The target, a transposon-transfer assisting family protein from Stomatobaculum (possibly a single domain of it), posed a problem of mixed chemistry. Its largely helical site set leucine, methionine and tyrosine side chains among acids and amides, so a binder had to cover greasy surface without leaving polar groups buried and unpaired.

Target sequence: MVFTKDEKTLLILYGEKNRSGTLKNLFLMRGQLQTDEKALSALTDAVIRKLGGMTDAEFDGLNLLDAVRSSNAGT

Starting binder, a 125-residue nanobody: EVQLVESGGGVVQPGRSLRLSCAASGFNINLAVMHWVRQAPGKGLEWIGNIIVADFTRYNPSLKSLVTISRDDSTNTLYLQMNSLRAEDTAIYYCARMSRPYTIRPRNPDNFDYWGKGTLVTVSS

The two are predicted to dock like this:
């Protein structure tokens, strides 16, 4: 599974320790987008589709946890 | 450590434009959901807008025509451009990093894990 730069950024922003948690976060965010936000909706939908098409093991192999932790870094 | 430092505030005449900066350290601003929020004297917090992934921005509908949020990856800096300033734009302006889980619009201050100290903008002749 190949993610673009923007898709990977979205995964980092909304990522959790497992695939189902990440999908939940993306679905919640997707539901808050306005109808005129077509580009962000399309980006989000693309990430959701790619996550839906992979196994939990494939998701774990993306190694997102370190990137998510860095994006949440406090002291 | 995470730090956010706003700058660019000051006294400006009505009708003028002003660009505020928010220098971020301790994290990559492009891997966060960043917001601008302001507080006028004696008022509550007012959300200005955010920037999410790439250049996707959202704005408070009441301010949408007057403000632009952008960022510079090379300097890890967030910007707020304000145009046609009015006396009611007098406020302390804050940049803030949203904590997880990310909503599109914050509901209260607890949605942010780090705030800057703020920069005062006074619109006065």
């Amino acid at each position: 599974m190949v993610f673009t730069k923007d898709e990977k950024t979205l995964l980092i922003l909304y990522g959790e320790k497992n695939r189902s948690g990440t999908l939940k976060n993306l679905f919640l965010m997707r539901g808050q987008l306005q109808t005129d936000e077509k580009a962000l909706s399309a980006l989000t939908d693309a990430v959701i589709r790619k996550l839906g098409g992979m196994t939990d093991a494939e998701f774990d192999g993306l190694n997102l946890l370190d990137a998510v932790r860095s994006s949440n870094a406090g002291t | 450590e995470v730090q956010l430092v706003e700058s660019g505030g000051g006294v400006v005449q009505p009708g003028r434009s002003l660009r505020l900066s928010c220098a971020a350290s301790g994290f990559n601003i492009n891997l966060a959901v960043m917001h601008w929020v302001r507080q006028a004297p004696g008022k509550g917090l007012e959300w200005i807008g955010n920037i999410i992934v790439a250049d996707f921005t959202r704005y408070n509908p009441s301010l949408k025509s007057l403000v632009t949020i952008s960022r510079d990856d090379s300097t890890n800096t967030l910007y707020l451009q304000m145009n046609s300033l009015r006396a009611e734009d007098t406020a302390i302006y804050y940049c803030a990093r949203m904590s997880r889980p990310y909503t599109i619009r914050p509901r209260n201050p607890d949605n942010f894990d780090y705030w800057g100290k703020g920069t005062l903008v006074t619109v006065s002749s």

All structures and effects were computed, by comparing predicted interfaces, and none was measured. Numbering is sequential along each chain and follows no antibody scheme.

## Mutant 1

Introducing p.Ile52Gln, p.Val53Ile, p.Arg58Tyr and p.Tyr102Phe into the starting binder decreased its predicted affinity. In the starting design's CDR2, Ile52 had rested on target Leu40, Val53 had met target Asp6, Thr9 and Leu43, and Arg58 had formed a salt bridge with target Glu37. In CDR3, Tyr102 had lain against target Leu13 and Tyr14.

The mutant could not be placed reliably on the target. Putting an amide beside a leucine and removing a charge pair were plausible costs, but neither was isolated. The starting design was retained.

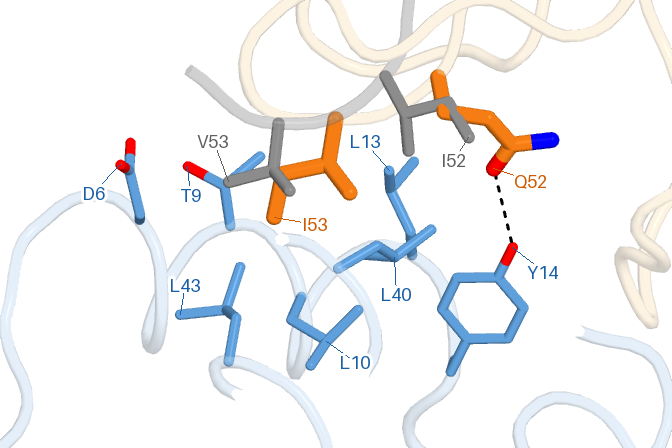
Binder changes p.Val53Ile and p.Ile52Gln, with old side chains gray, new ones orange, and target residues including Asp6, Thr9, Leu40 and Leu43 blue. Only one of the repeated predictions is pictured each time, with dashes for its possible hydrogen bonds; the discussion ignores those that don't recur across predictions.

## Mutant 2

There was reason to expect that p.Asn28Phe, p.Ile52Phe, p.Arg58His and p.Pro101Leu together made binding stronger. Binder Phe52 reached target Leu10 and Tyr14 as well as Leu40, while binder His58 replaced the salt bridge to target Glu37 with a hydrogen bond. Binder position 28, previously free, now grazed target Ser71, and position 101 still had no lasting partner.

Elsewhere, binder Val33, Val53 and Tyr102 gained packing against target Leu13, Leu10 and Asn25, respectively, while binder Leu31, Val53 and Arg100 lost theirs against target Ile12, Leu43 and Leu13. A larger ring covering more hydrophobic surface was an attractive explanation, although the credit belonged to the set. This became the best design so far.

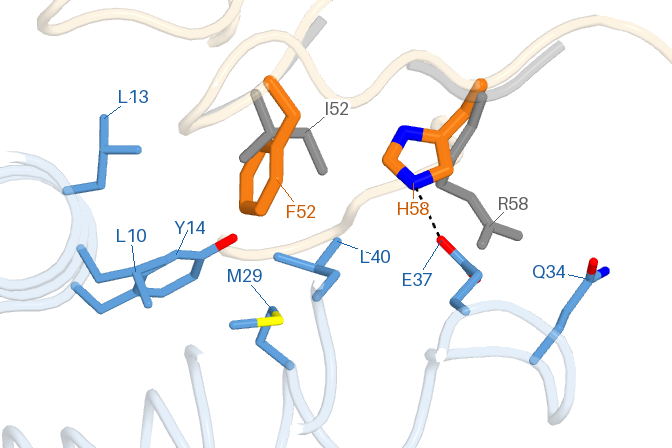
Binder changes p.Ile52Phe and p.Arg58His with target Leu10, Tyr14, Glu37 and Leu40.

## Mutant 3

The change p.Tyr102Phe was expected to leave affinity intact. In the best design so far, binder Tyr102 leaned on target Asn25 and hydrogen-bonded through its own backbone to target Gln32. Phenylalanine held no persistent contact, which suggested that neither the hydroxyl nor those interactions mattered much here. It was not adopted.

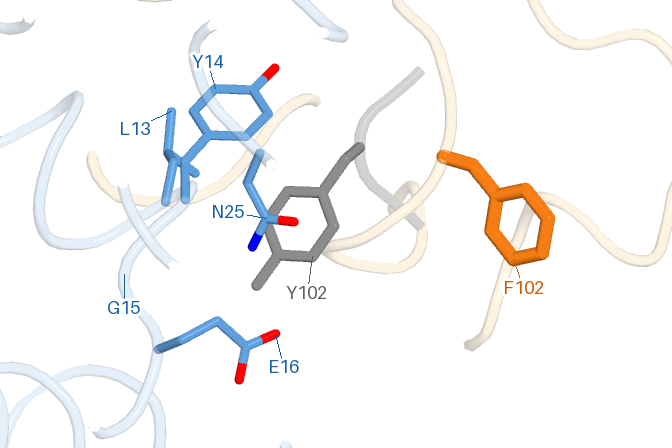
Binder change p.Tyr102Phe with target Leu13, Tyr14 and Asn25.

## Mutant 4

Introducing p.Tyr102Leu left predicted affinity essentially unchanged. Leucine preserved the contacts with target Asn25 and Gln32 and added packing against target Tyr14, while binder Arg105 lost a hydrogen bond to the backbone of target Gln32. An aromatic ring therefore seemed dispensable at this position. The best design so far kept its tyrosine.

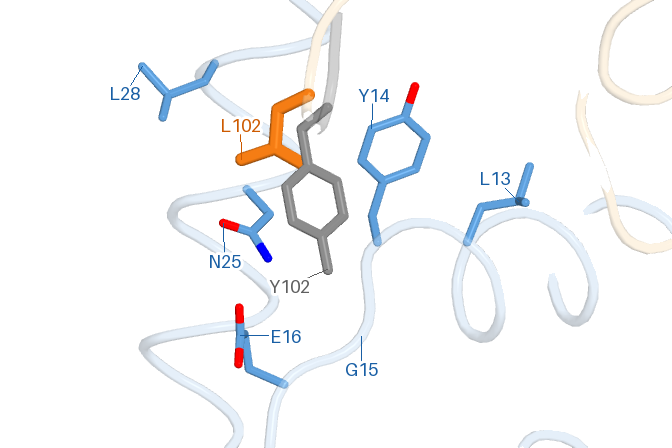
Binder change p.Tyr102Leu with target Tyr14, Asn25 and Leu28.

## Mutant 5

There was reason to expect that combining p.Leu31Asp, p.Phe52Leu and p.Tyr102His made binding much weaker. Binder Leu31 had sat against target Thr9, binder Phe52 against target Leu10, Tyr14 and Leu40, and binder Tyr102 against target Asn25. No dependable arrangement emerged for the mutant, so its contacts were unknown. Stripping water from a new aspartate or shrinking the side chain at 52 could have been costly, and the histidine could not be cleared either. All three changes were discarded.

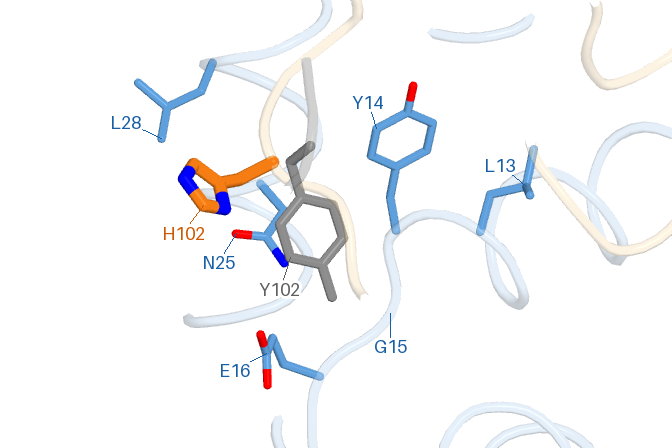
Binder change p.Tyr102His with target Tyr14, Glu16 and Asn25.

## Mutant 6

Together, p.Tyr102Leu, p.Thr103Arg and p.Ile104Leu in CDR3 were expected to raise affinity. Packing at binder position 102 moved from target Asn25 to Tyr14, and binder Arg103 only brushed target Gln32, as threonine had. Binder Leu104 retained isoleucine's contacts with target Met29 and Leu33 and also settled against Gln32. The backbone hydrogen bonds from binder positions 102 and 104 to that glutamine survived.

Because p.Tyr102Leu alone had been neutral, the gain presumably required one or both of its companions. Leucine, which branches farther from the backbone than isoleucine, may have fitted better at 104. All three changes were carried forward.

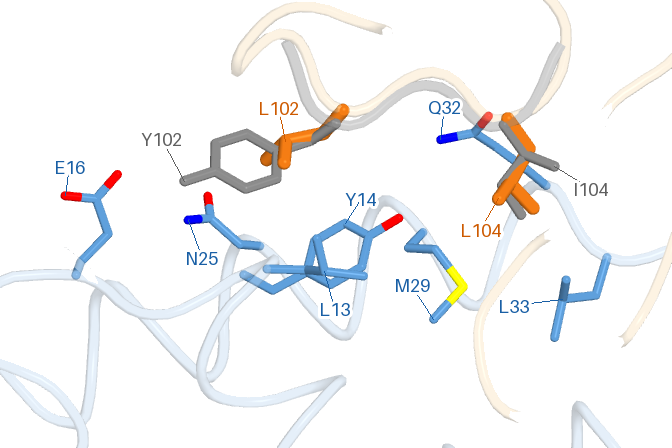
Binder changes p.Ile104Leu and p.Tyr102Leu with target Tyr14, Met29, Gln32 and Leu33.

## Mutant 7

Introducing p.Asn30Leu, p.Leu102Trp, p.Arg103Gln and p.Leu104Arg sharply decreased predicted affinity. Binder Trp102 extended its packing from target Tyr14 to Met29 and Gln32. Binder Arg104 gave up leucine's packing against target Met29, Gln32 and Leu33, instead lying against and hydrogen-bonding to target Gln34 and forming a salt bridge with Glu37. Binder positions 30 and 103 stayed marginal, and the backbone of binder Leu31 lost its hydrogen bond to target Asn72.

New polar contacts, which must compete with water, may have been poor compensation for the hydrophobic packing lost at 104. The other changes could also have contributed, and none was kept.

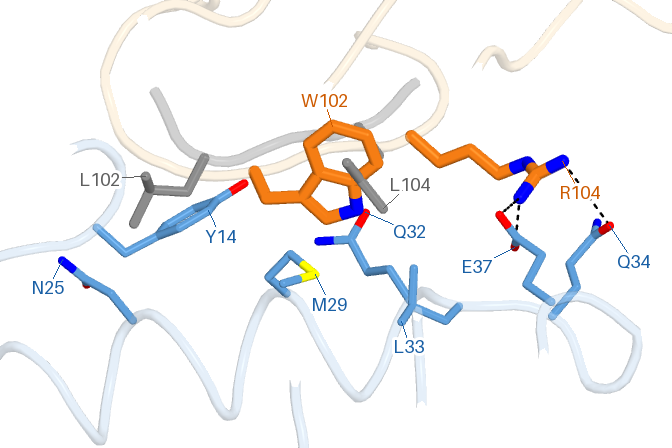
Binder changes p.Leu104Arg and p.Leu102Trp with target Tyr14, Met29, Leu33, Gln34 and Glu37.

## Mutant 8

There was reason to expect that p.Asn30Ser made binding neither stronger nor weaker. Both side chains merely skimmed target Thr9, so exchanging one small polar group for another in this part of CDR1 probably had little to disturb. Asparagine stayed.

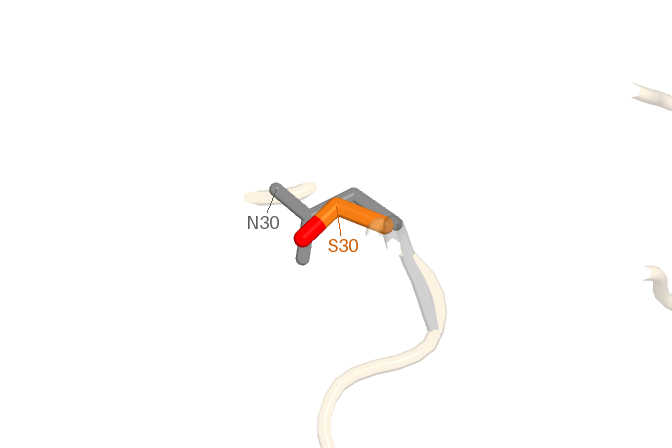
Binder change p.Asn30Ser, with no target residue close enough to draw.

## Mutant 9

The change p.Asn30His was expected to preserve affinity. Histidine made the same glancing contact with target Thr9 as asparagine. The hydrogen bond from the backbone of binder Leu31 to target Asn72 disappeared without evident cost, making its loss an unlikely explanation for mutant 7. The best design so far remained mutant 6.

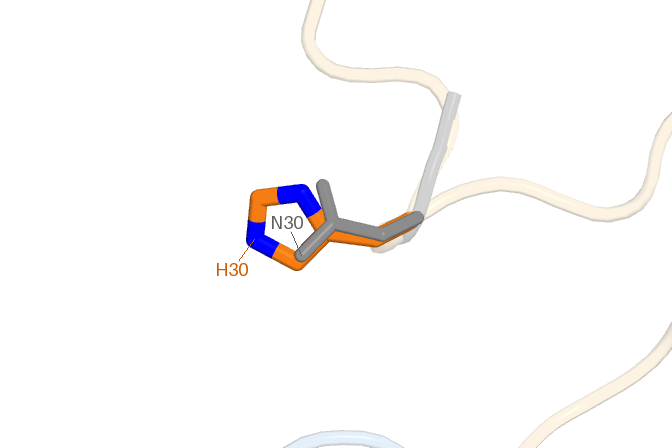
Binder change p.Asn30His, with no target residue near enough to appear.

## Mutant 10

Introducing p.Phe28Asn, p.Phe52Ile, p.His58Tyr and p.Arg103Thr greatly decreased predicted affinity. By this stage binder Phe52 had spanned target Leu10, Tyr14, Met29 and Leu40, and binder His58 had hydrogen-bonded to target Glu37. Binder Phe28 and Arg103 had only grazed target Asn72 and Gln32, respectively.

The mutant, which restored three starting residues, gave no trustworthy complex. Losing the ring at 52 or the histidine beside the acid offered the readiest explanations, but the blame could not be divided. The set was rejected.

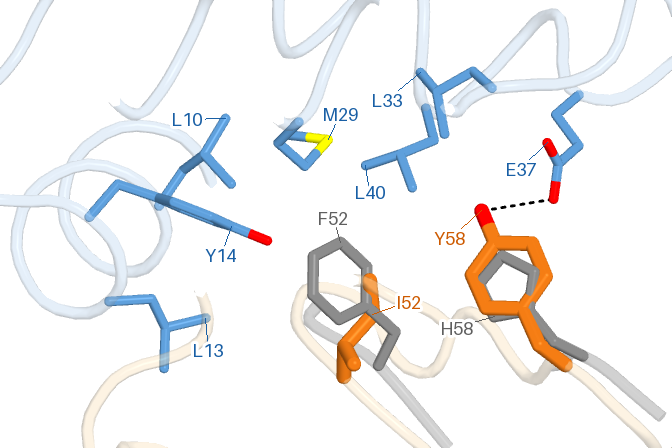
Binder changes p.Phe52Ile and p.His58Tyr with target Leu10, Tyr14, Met29, Glu37 and Leu40.

## Mutant 11

There was reason to expect that p.Ala32Gly, p.Arg97Thr, p.Leu104Ile and p.Arg105Pro jointly made binding far weaker. Binder Ala32 had lightly met target Leu13 and Asn72, and binder Arg97 had skimmed target Asn72 and Gly74. Binder Leu104 had covered target Met29, Gln32 and Leu33, while binder Arg105 had formed a salt bridge with target Glu37.

The mutant's placement was too uncertain to interpret. Proline removes both the charge and a backbone hydrogen-bond donor, and might have distorted the loop, whereas isoleucine at 104 had been accommodated in earlier designs. None of the four changes was carried forward.

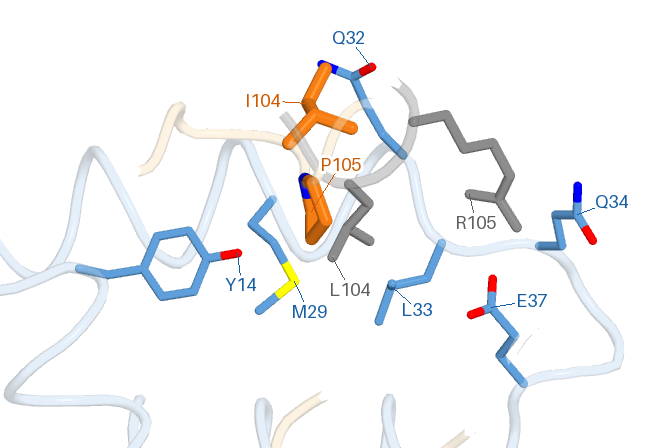
Binder changes p.Leu104Ile and p.Arg105Pro with target Met29, Gln32, Leu33 and Glu37.

## Mutant 12

The change p.Phe27Val in CDR1 was expected to raise affinity. A faint contact with target Asn72 gave way to an equally faint one with Ala73, and binder Leu31 lost its backbone hydrogen bond to target Asn72. These contacts did not explain the gain. Valine entered the best design so far.

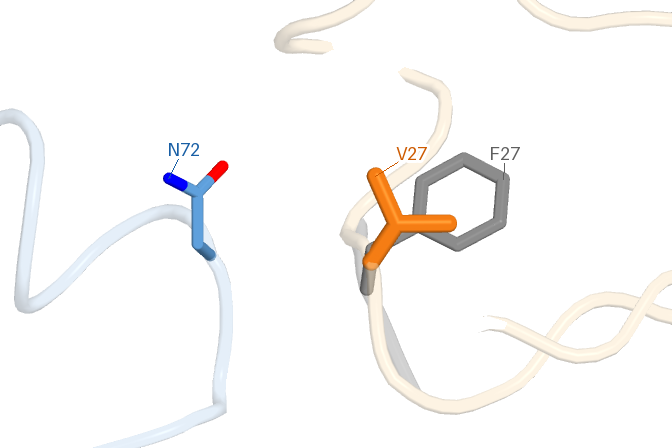
Binder change p.Phe27Val with target Asn72.

## Mutant 13

Introducing p.Phe56Asn into CDR2 greatly decreased predicted affinity. The phenyl ring had lain across target Ala39 and Leu40, whereas asparagine scarcely reached Leu40. Binder Leu31 also shifted from target Thr9 to Val68. A short polar amide was probably a poor cover for this nonpolar patch, and phenylalanine was retained.

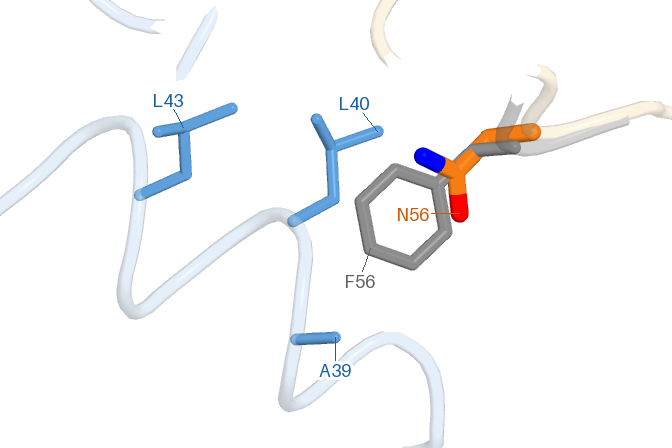
Binder change p.Phe56Asn with target Ala39, Leu40 and Leu43.

## Mutant 14

There was reason to expect that p.Phe56Ala made binding weaker. Packing against target Ala39 and Leu40 again dwindled to a light touch on Leu40, and binder Ala54 lost its contact with target Asp6. Since alanine is nonpolar, size appeared to matter, and the heavier penalty for asparagine suggested an added cost of polarity. The change was dropped.

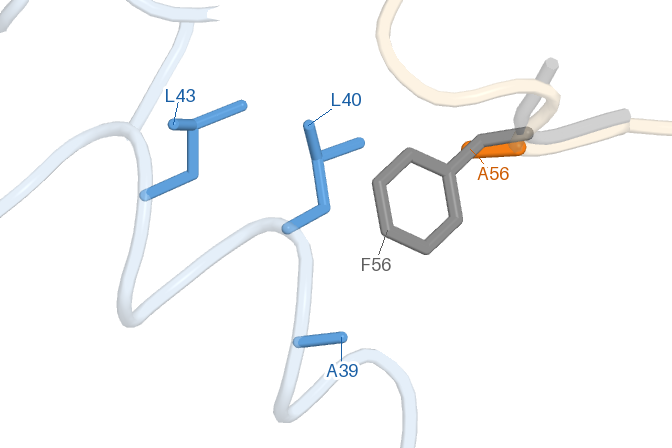
Binder change p.Phe56Ala with target Ala39, Leu40 and Leu43.

## Mutant 15

The change p.Arg105Ser was expected to lower affinity. In the best design so far, binder Arg105 only brushed target Gln32, Gln34 and Glu37, and serine reached just Gln32. Binder Leu104 also came away from target Leu33. New hydrogen bonds from binder Arg97 to target Asn72 and from binder Arg100 to the backbone of target Ile12 evidently did not compensate. A long, positive side chain near the glutamate may have helped even without a steady salt bridge. Arginine was kept.

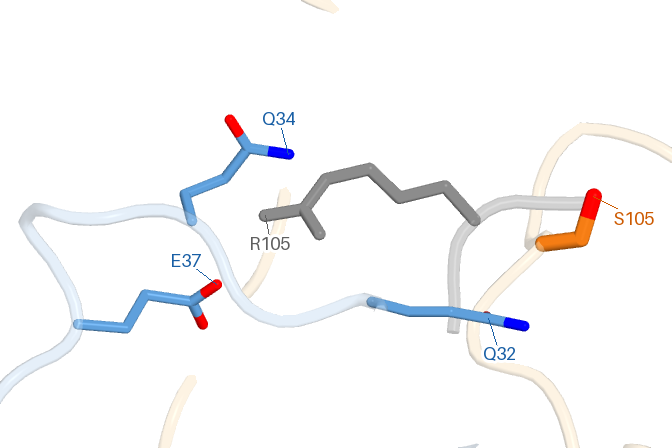
Binder change p.Arg105Ser with target Gln32, Gln34 and Glu37.

## Mutant 16

Introducing p.Pro109Leu increased predicted affinity. Neither residue made sustained contact with the target. Elsewhere in CDR3, Leu101 gained packing against target Asn25 and Arg105 against target Gln34, while binder Leu104 lost target Leu33. Releasing proline's constraint on the backbone may have let the loop settle differently. This mutant became the best design so far.

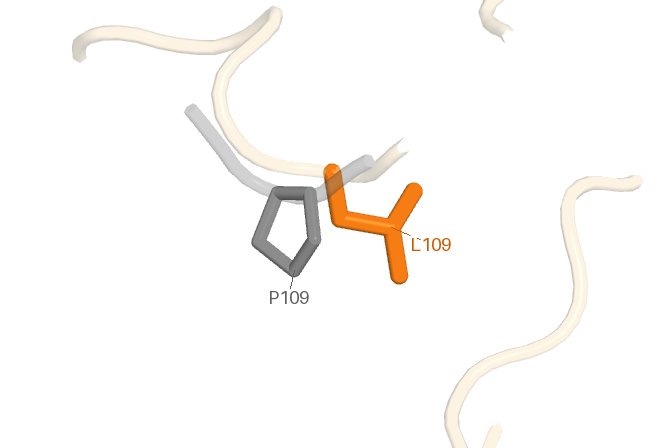
Binder change p.Pro109Leu, with no target residue within drawing range.

## Mutant 17

There was reason to expect that p.Arg103Gln made binding weaker. Both side chains only grazed target Gln32. That glutamine gained a hydrogen bond from the backbone of binder Leu102 and packing from binder Leu104. However, binder Arg100 lost its hydrogen bond to the backbone of target Leu13, and binder Leu101 left target Asn25. The arginine, which was retained, may therefore have acted indirectly through loop shape or charge.

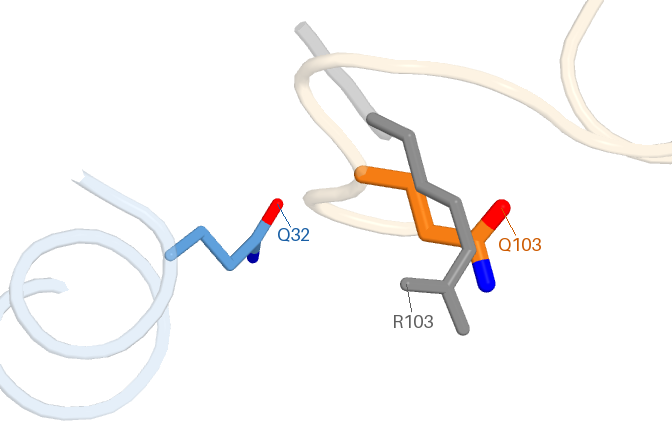
Binder change p.Arg103Gln with target Gln32.

## The resulting design

The best design overall was mutant 16, which had a confidently modelled interface and was predicted to bind far better than the start. It carried p.Phe27Val, p.Asn28Phe, p.Ile52Phe, p.Arg58His, p.Pro101Leu, p.Tyr102Leu, p.Thr103Arg, p.Ile104Leu and p.Pro109Leu.

Final sequence: EVQLVESGGGVVQPGRSLRLSCAASGVFINLAVMHWVRQAPGKGLEWIGNIFVADFTHYNPSLKSLVTISRDDSTNTLYLQMNSLRAEDTAIYYCARMSRLLRLRPRNLDNFDYWGKGTLVTVSS

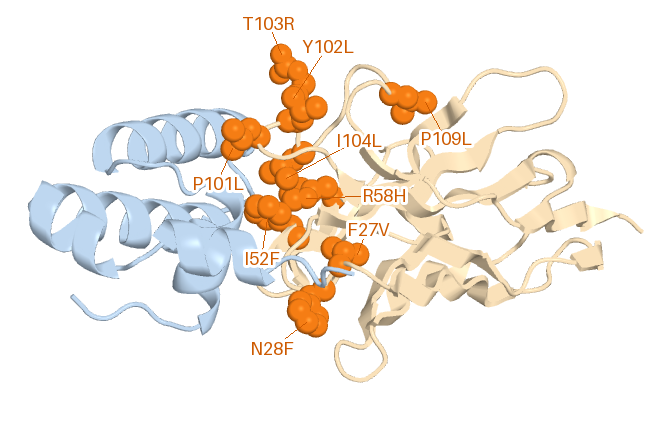
The whole final complex, with the target pale blue, the binder pale orange and side chains that differ from the start as orange spheres.

## What the predictions favored

The predictions favored a hydrophobic core built on CDR2, with binder Phe52 over target Leu10, Tyr14, Met29 and Leu40, and binder Phe56 over target Ala39 and Leu40. Single changes supported a large nonpolar side chain at 56, whereas the case at 52 rested on combined changes. Around them, binder Leu31, Val33, Val53 and Ala54 covered the target stretch from Asp6 to Leu13. In CDR3, Leu104 met target Met29 and bonded through its backbone to target Gln32, and Leu101 lay against target Tyr14 and Asn25.

For the polar part of the site, the favored design offered target Glu37 a hydrogen bond from binder His58 and a salt bridge from binder Arg105, while binder Arg100 bonded to the target backbone at Leu13 and Gly15. In the binder, arginine at 103, valine at 27 and leucine at 109 were preferred despite little or no direct contact. Position 30 tolerated serine or histidine, and 102 accepted tyrosine, phenylalanine or leucine.

The predictions argued directly against small or polar replacements for binder Phe56 and against trading the arginines at 103 and 105 for neutral residues. Less certainly, because these changes came only in groups, they disfavored a smaller side chain at 52, tyrosine at 58, proline at 105 and a charge in place of leucine at 31 or 104.